Biochemist: The surface this binder covers is a run of strands and loops, with the edge of a helix, on a DUF1499 domain-containing protein from Alphaproteobacteria. The binder is a 90-residue minibinder.

The target sequence is MPTASGIVDEPGGARGFLPMADAGAGLDRLAALVEATPRATRLAGSVDEGRITWVVRSAVWGFPDYVTAEAGPEGLAVWSRLRYGRSDLGMNRARLEAWFARL

The starting binder is ESLEEAIERELAARGGLSKKQLKIIRRALLALGGEEEARKALRLIKRVYEVAKKKKKPDYNLKDQLIDAMREDPEEFVEFAKKRLEALEQ

Backbone model:
């Protein structure tokens, strides 16, 4: 259970949680930010479904990073991670920090 | 020139390869259909590297991602690289 705001590193990725009263509205705002990100594309989901998955591709090779966000009763959970490789060199954490700062 | 020497020549200039990494790459390339197909794929990979050198923001962990993609699914990775090179050269 997420209990406080924060971002936690994982191998090749990061998970974040942002407490908020209206997580559906938060998901909508996040979707606008993600979809304004270069090389990001929505793969599945919607605000109405409470869960959206995107892919963000690297500039040259197009390596996929997957981003999944879910609106829950206590806030917005987001998981961003690379598909290939073992270390993202902090890129997924930085991505979540940048988005969270604008929510 | 052996396949291992070709791999080392094309990829080691970007930070070196361990013996284990060379084995992984060689096996993945040969799985594409033998030595001729492996050498074709290596030339494709070299071409993408050449394009990447010209970018202001190249891929952030290219070597690690490349090795893992080739180990997990070399055929899918080659098709991915072909599509990417076509898009970059348009």

Where do they meet?

Structural biologist: Mainly along the target's Ser58 to Asp65 and Tyr84 to Met91. The binder's helices 3, 4 and 5 surround target Trp61, and the loop before helix 4 reaches both stretches. Every structure and outcome we discuss is computed, with nothing measured.

Biochemist: Take p.Phe77Gly first. What does it do?

Structural biologist: The binder's Phe77, in helix 5, rests against target Trp61 and Phe63. The swap is predicted to impair binding, and the mutant has no dependable placement on the target. Glycine probably leaves a cavity and loosens the helix.

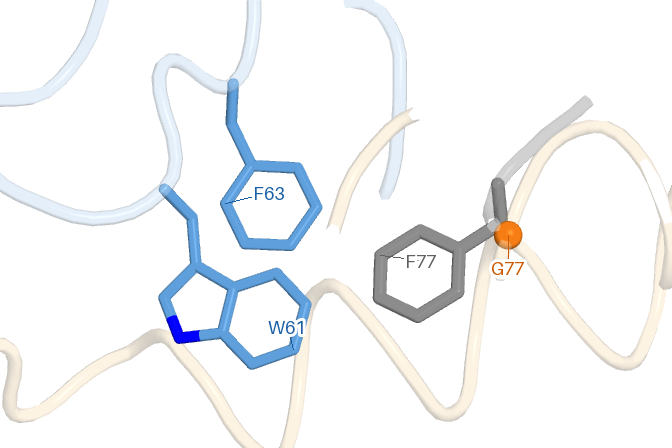
The p.Phe77Gly mutant overlaid on the starting pose by target Trp61 and Phe63, with the old side chain gray, the new one orange and target residues blue. These views use one predicted model apiece and draw its polar contacts as dashes; some don't hold up in repeat predictions, and the text doesn't count them.

Biochemist: And p.Phe80Gln, a turn further along?

Structural biologist: Phe80 contacts target Trp61, Gly62 and Phe63. This mutant is predicted to bind more tightly and becomes the current lead. Gln80 only grazes target Arg57 and Trp61, but binder Glu72 now meets target Tyr84, and binder Arg84 reaches Gly62 while nearing Arg39. Removing the ring may let its neighbours settle closer.

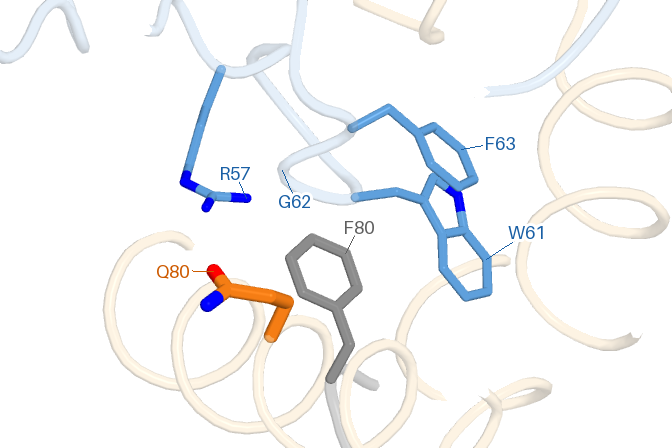
The p.Phe80Gln swap with target Arg57, Trp61, Gly62 and Phe63.

Biochemist: What about p.Arg84Asp in that same helix?

Structural biologist: Binder Arg84 lies along target Val60, Trp61 and Gly62 and hydrogen-bonds to the Ala59 backbone, close to the like charge of Arg39. Aspartate is expected to hurt badly, leaving the pose uncertain. It removes the charge repulsion, but presumably cannot replace arginine's reach or donated hydrogen bond.

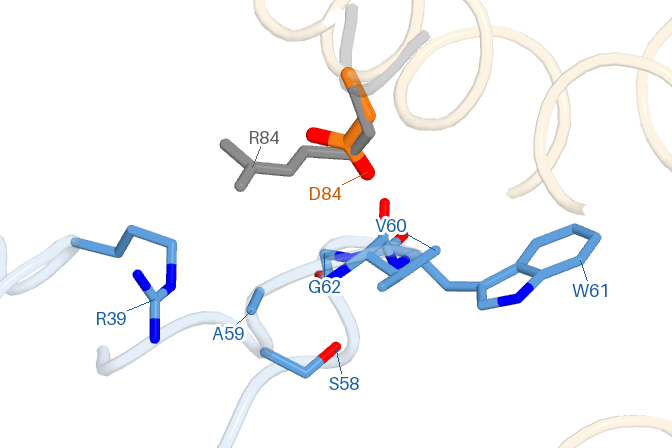
The p.Arg84Asp mutant overlaid on the lead's pose, near target Arg39 and Ala59 to Gly62.

Biochemist: How does p.Asp59Ala fare?

Structural biologist: Asp59, in the binder's loop, nestles against the target, hydrogen-bonding to Ser58 and the backbone of Ala59, Val60 and Trp61. The mutant is far inferior by the score, with no reliable pose. A methyl group cannot accept those bonds, so the loop likely loses its anchor.

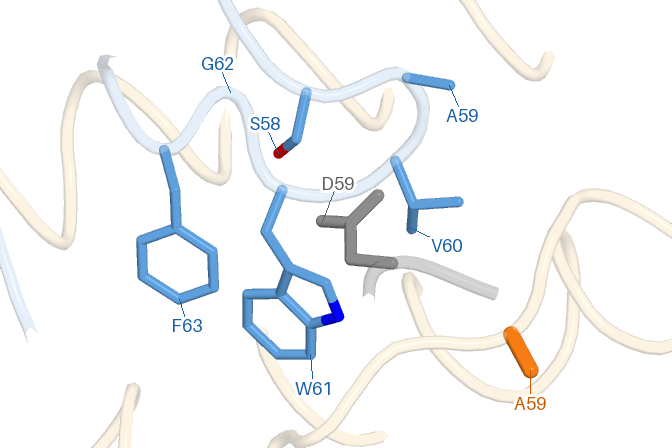
The p.Asp59Ala mutant overlaid on the lead's pose, beside target Ser58 to Phe63.

Biochemist: What happens with p.Leu66Met/p.Ala69Phe?

Structural biologist: Both sit in helix 4, Leu66 against target Trp61 and Ala69 against target Tyr84. Together they are predicted to improve binding, and both carry forward. Met66 adds target Phe63, while Phe69 spans Phe63, Pro64 and Tyr84. Binder Arg84 gains contact with target Ala59, though Phe77 loses Phe63. Fuller hydrophobic coverage is a plausible reason, but neither swap can be credited alone.

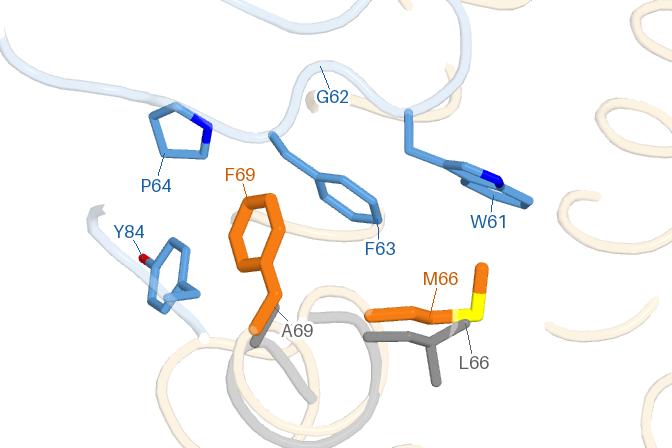
The p.Leu66Met/p.Ala69Phe swaps with target Trp61, Phe63, Pro64 and Tyr84.

Biochemist: Then p.Phe69Arg?

Structural biologist: That replaces the ring spanning target Phe63, Pro64 and Tyr84. Much weaker binding is predicted, and the placement is doubtful. A charged side chain probably suits this largely nonpolar patch poorly.

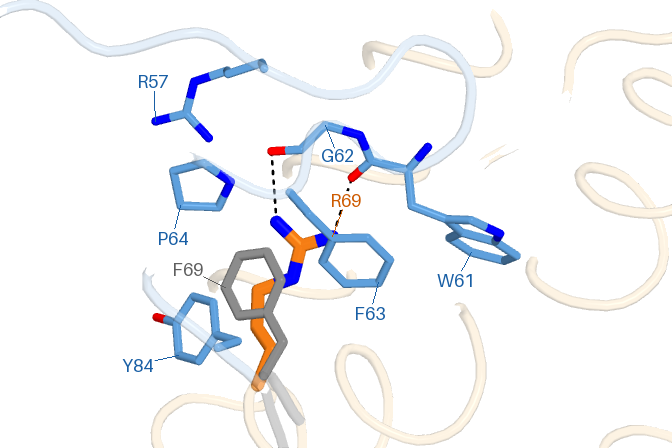
The p.Phe69Arg swap near target Phe63, Pro64 and Tyr84.

Biochemist: What does p.Val48Tyr do in helix 3?

Structural biologist: Val48 touches target Trp61. Tyrosine is predicted to impair binding severely, and no trustworthy pose emerges. My inference is that its ring crowds the space the tryptophan occupies.

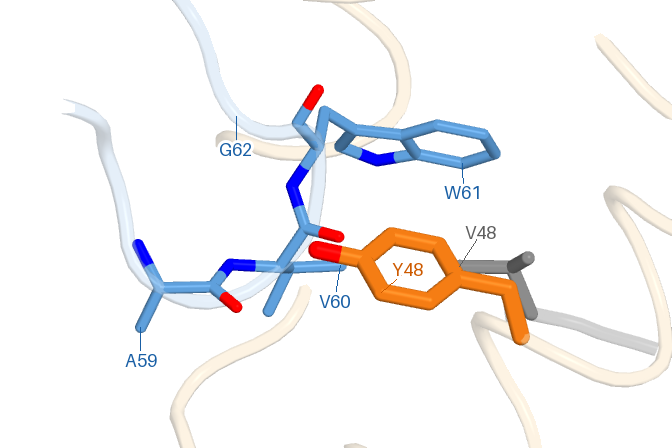
The p.Val48Tyr mutant overlaid on the lead's pose, by target Val60 and Trp61.

Biochemist: And p.Asp68Gln/p.Glu76Trp?

Structural biologist: Asp68, in helix 4, touches target Tyr84 and hydrogen-bonds to the Gly85 backbone. Glu76, in helix 5, just brushes target Arg57. The pair is expected to hurt greatly, with the binder's position unresolved. A disturbed backbone bond or tryptophan's bulk could be responsible, and this mutant cannot separate them.

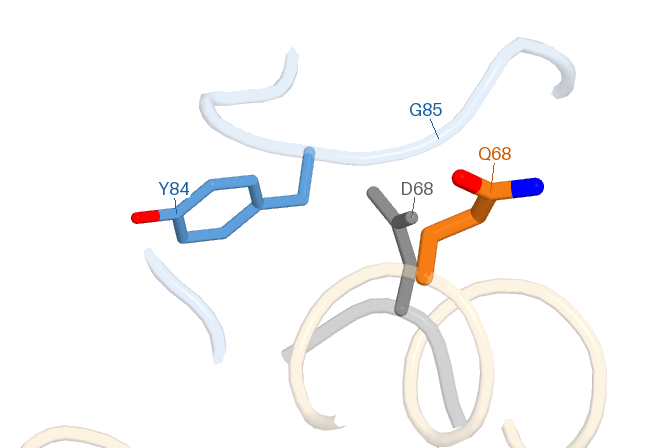
The p.Asp68Gln swap with target Tyr84 and Gly85.

Biochemist: How about p.Gln65Val/p.Phe69Leu?

Structural biologist: Gln65, also in helix 4, contacts target Phe63, and Phe69 covers Phe63, Pro64 and Tyr84. By the score this mutant is far inferior, and it has no convincing pose. Both replacements are smaller and may leave that patch underfilled, though either could dominate.

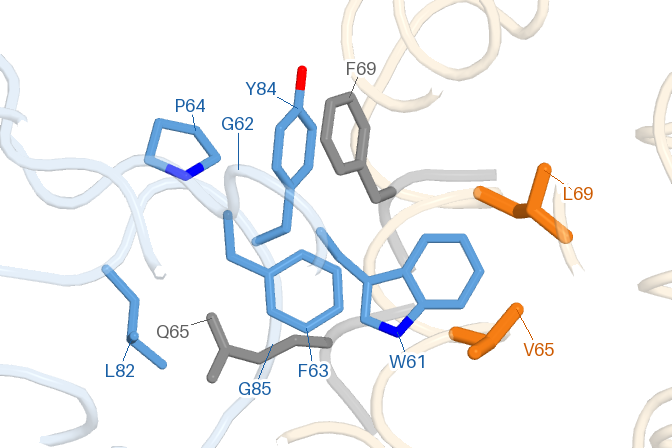
The p.Gln65Val/p.Phe69Leu mutant overlaid on the lead's pose, near target Phe63, Pro64 and Tyr84.

Biochemist: What comes of p.Arg84Tyr?

Structural biologist: In the current lead, Arg84 touches target Arg39 and Ala59 through Gly62, with its hydrogen bond to the Ala59 backbone. The mutant is predicted to bind more weakly. The tyrosine keeps only Val60, and binder Phe69 loses Pro64, although Gln65 gains contact and a backbone hydrogen bond with target Tyr84. A rigid ring seems unable to follow arginine's path.

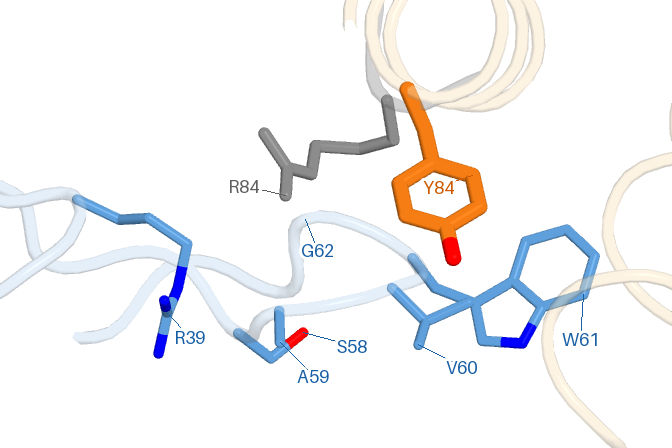
The p.Arg84Tyr swap with target Arg39 and Ala59 to Gly62.

Biochemist: And p.Arg84Glu?

Structural biologist: The same arginine goes, this time for an acid near target Arg39. That is expected to hurt substantially. Glu84 still touches target Val60, Trp61 and Gly62 but lacks the Ala59 bond, and binder Asp59 loses its hydrogen bonds to Ser58 and Val60. The arginine may help hold that neighbouring anchor in register.

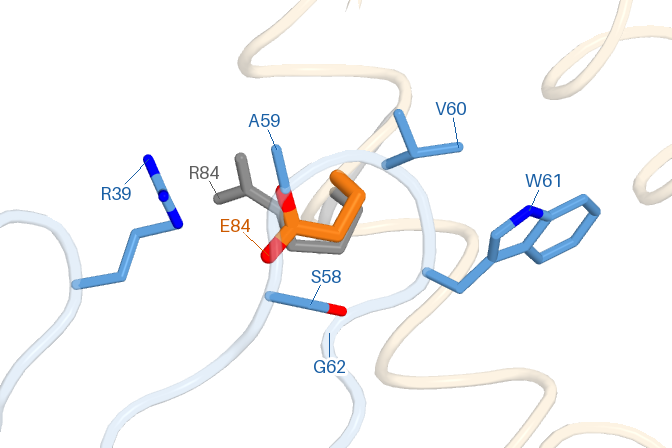
The p.Arg84Glu swap with target Arg39 and Ser58 to Gly62.

Biochemist: What if the charge stays, with p.Arg84Lys?

Structural biologist: An amine replaces the guanidinium of the residue bonded to target Ala59. The mutant is predicted to bind far more weakly. Lys84 reaches only Val60 and Trp61, without that bond. Binder Phe69 loses Pro64, while Gln65 gains target Tyr84. Arginine's shape and hydrogen bonding apparently matter more than charge alone.

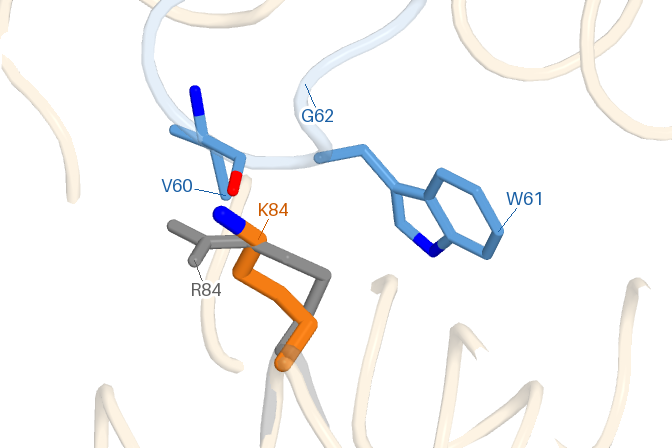
The p.Arg84Lys swap by target Val60, Trp61 and Gly62, with the lead overlaid on the mutant's pose.

Biochemist: What about p.Leu62Pro?

Structural biologist: Leu62 begins helix 4 and leans on target Trp61 and Phe63. Proline is predicted to improve binding greatly, making this the current lead. It only skims those rings, while binder Asp64 regains a hydrogen bond to the target's Ser87 backbone. The contacts hardly explain so large a gain. Proline often suits a helix start and may stiffen the junction with the binding loop.

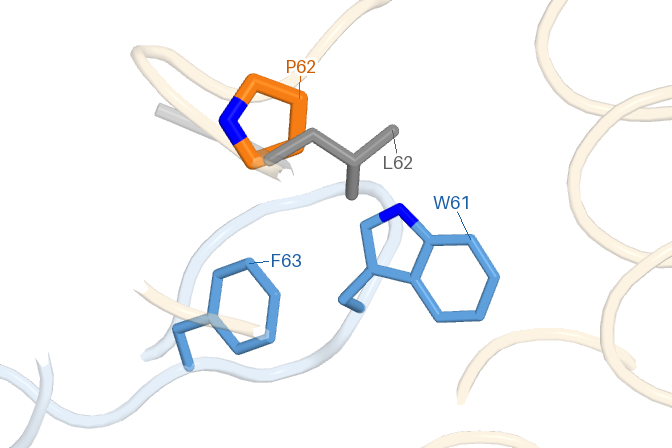
The p.Leu62Pro swap with target Trp61 and Phe63.

Biochemist: How does p.Asp59Met/p.Phe69Trp compare?

Structural biologist: Asp59 still bonds to target Ser58 and the adjoining backbone, and Phe69 now touches Phe63 and Tyr84. The mutant is much inferior by the score. Met59 makes no lasting contact, and binder Tyr60 loses target Asp65, Leu82 and Asp88 while gaining Leu89. Trp69 adds Gly62 and Pro64, and binder Gln65 and Glu76 engage target Tyr84. Losing Asp59 is the likelier cause, given the alanine result, but tryptophan's own effect is unknown.

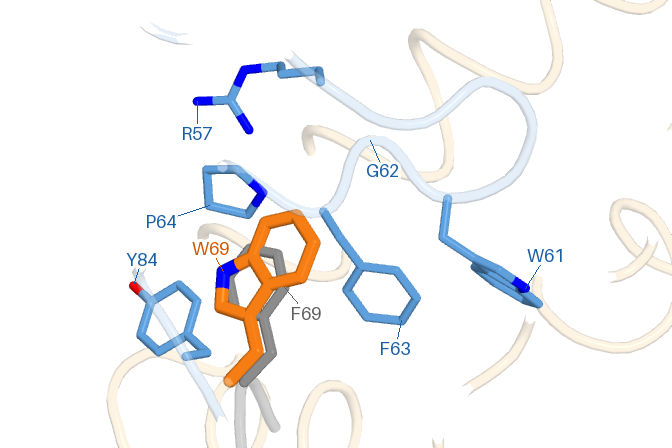
The p.Phe69Trp swap with target Gly62, Phe63, Pro64 and Tyr84.

Biochemist: And p.Ile45Gln/p.Tyr49Met?

Structural biologist: Both helix 3 residues press against target Trp61. The pair is predicted to impair binding sharply, with no credible pose. That side of the tryptophan's pocket probably loses its fit.

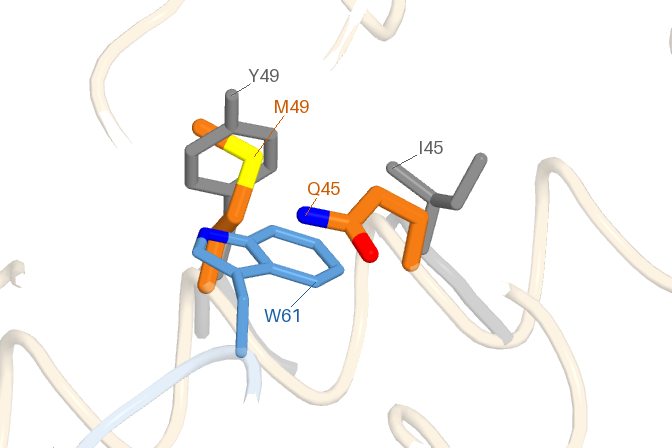
The p.Ile45Gln/p.Tyr49Met mutant overlaid on the lead's pose at target Trp61.

Biochemist: What does p.Ile45Gln do alone?

Structural biologist: Here only Ile45's contact with target Trp61 is directly altered. This too is expected to hurt badly and leaves the pose uncertain. A polar amide likely makes a poor pocket wall. It is enough to account for the pair's result, so the methionine's effect stays open.

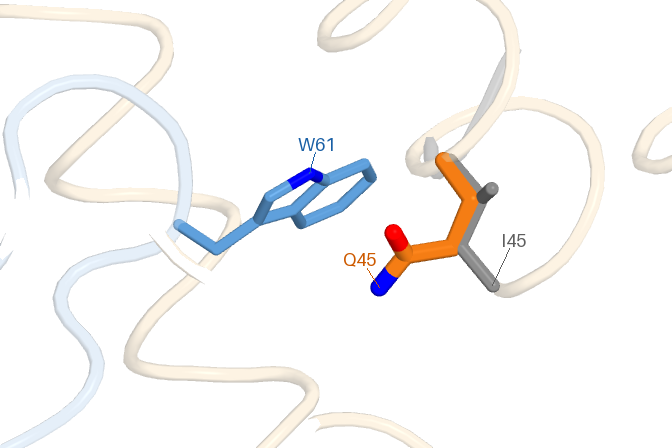
The p.Ile45Gln mutant overlaid on the lead's pose at target Trp61.

Biochemist: And p.Arg84Tyr with Pro62 in place?

Structural biologist: Arg84 still touches target Arg39 and Ala59 through Gly62 and bonds to Ala59. This mutant is predicted to bind much more weakly. Again the tyrosine keeps only Val60. Binder Pro62 sits closer to target Phe63, but Tyr60 and Asn61 lose hydrogen bonds to target Asp65 and Ser87, and Asp64 loses contact with Gly85. The disturbance appears to spread across the interface.

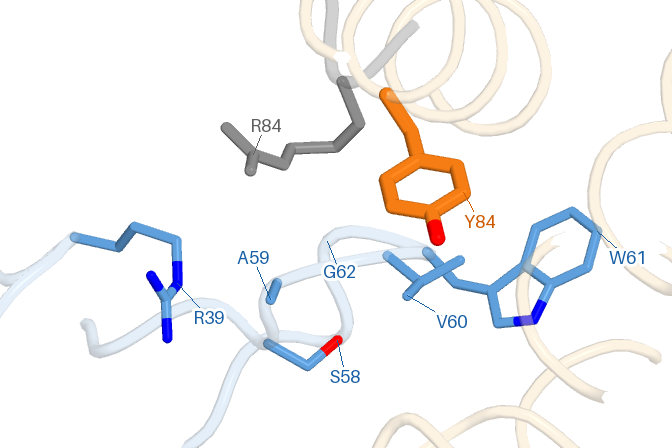
The p.Arg84Tyr swap in the Pro62 binder, with target Arg39 and Ala59 to Gly62.

Biochemist: Which design comes out best overall?

Structural biologist: The one carrying p.Leu62Pro/p.Leu66Met/p.Ala69Phe/p.Phe80Gln. It is predicted to bind far more tightly than the start, and its modelled interface is confident.

Its sequence is ESLEEAIERELAARGGLSKKQLKIIRRALLALGGEEEARKALRLIKRVYEVAKKKKKPDYNPKDQMIDFMREDPEEFVEQAKKRLEALEQ

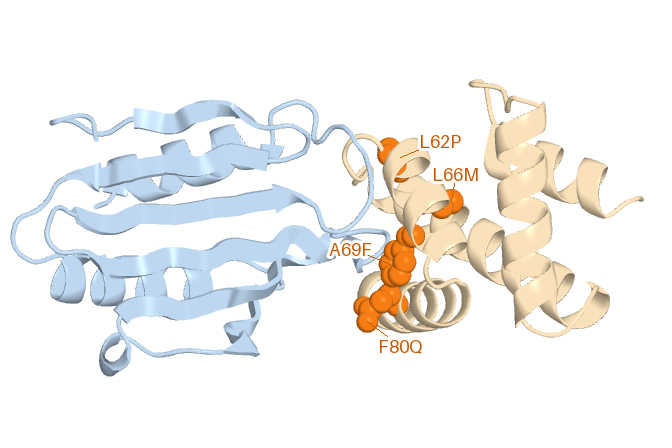
The final complex, with the target pale blue, the binder pale orange and side chains that differ from the start as orange spheres.

Biochemist: So what does this target want from a binder?

Structural biologist: The predictions favor a snug hydrophobic pocket for target Trp61, lined by binder Ile45, Val48, Tyr49, Met66, Phe77 and Ala81, with Met66 and Phe69 together covering target Phe63 and Tyr84. They favor polar groups that engage exposed target backbone: binder Asp59 at Ala59 to Trp61, and Arg84 at Ala59, despite nearby Arg39. Binder Tyr60, Asn61, Asp64 and Asp68 add hydrogen bonds, though none is varied alone. Proline at binder position 62 and glutamine at 80 are preferred even with less direct contact.

They disfavor a polar amide at binder position 45, a large ring at 48, glycine at 77, arginine at 69, a nonpolar residue at 59, and every replacement tried for Arg84, even lysine.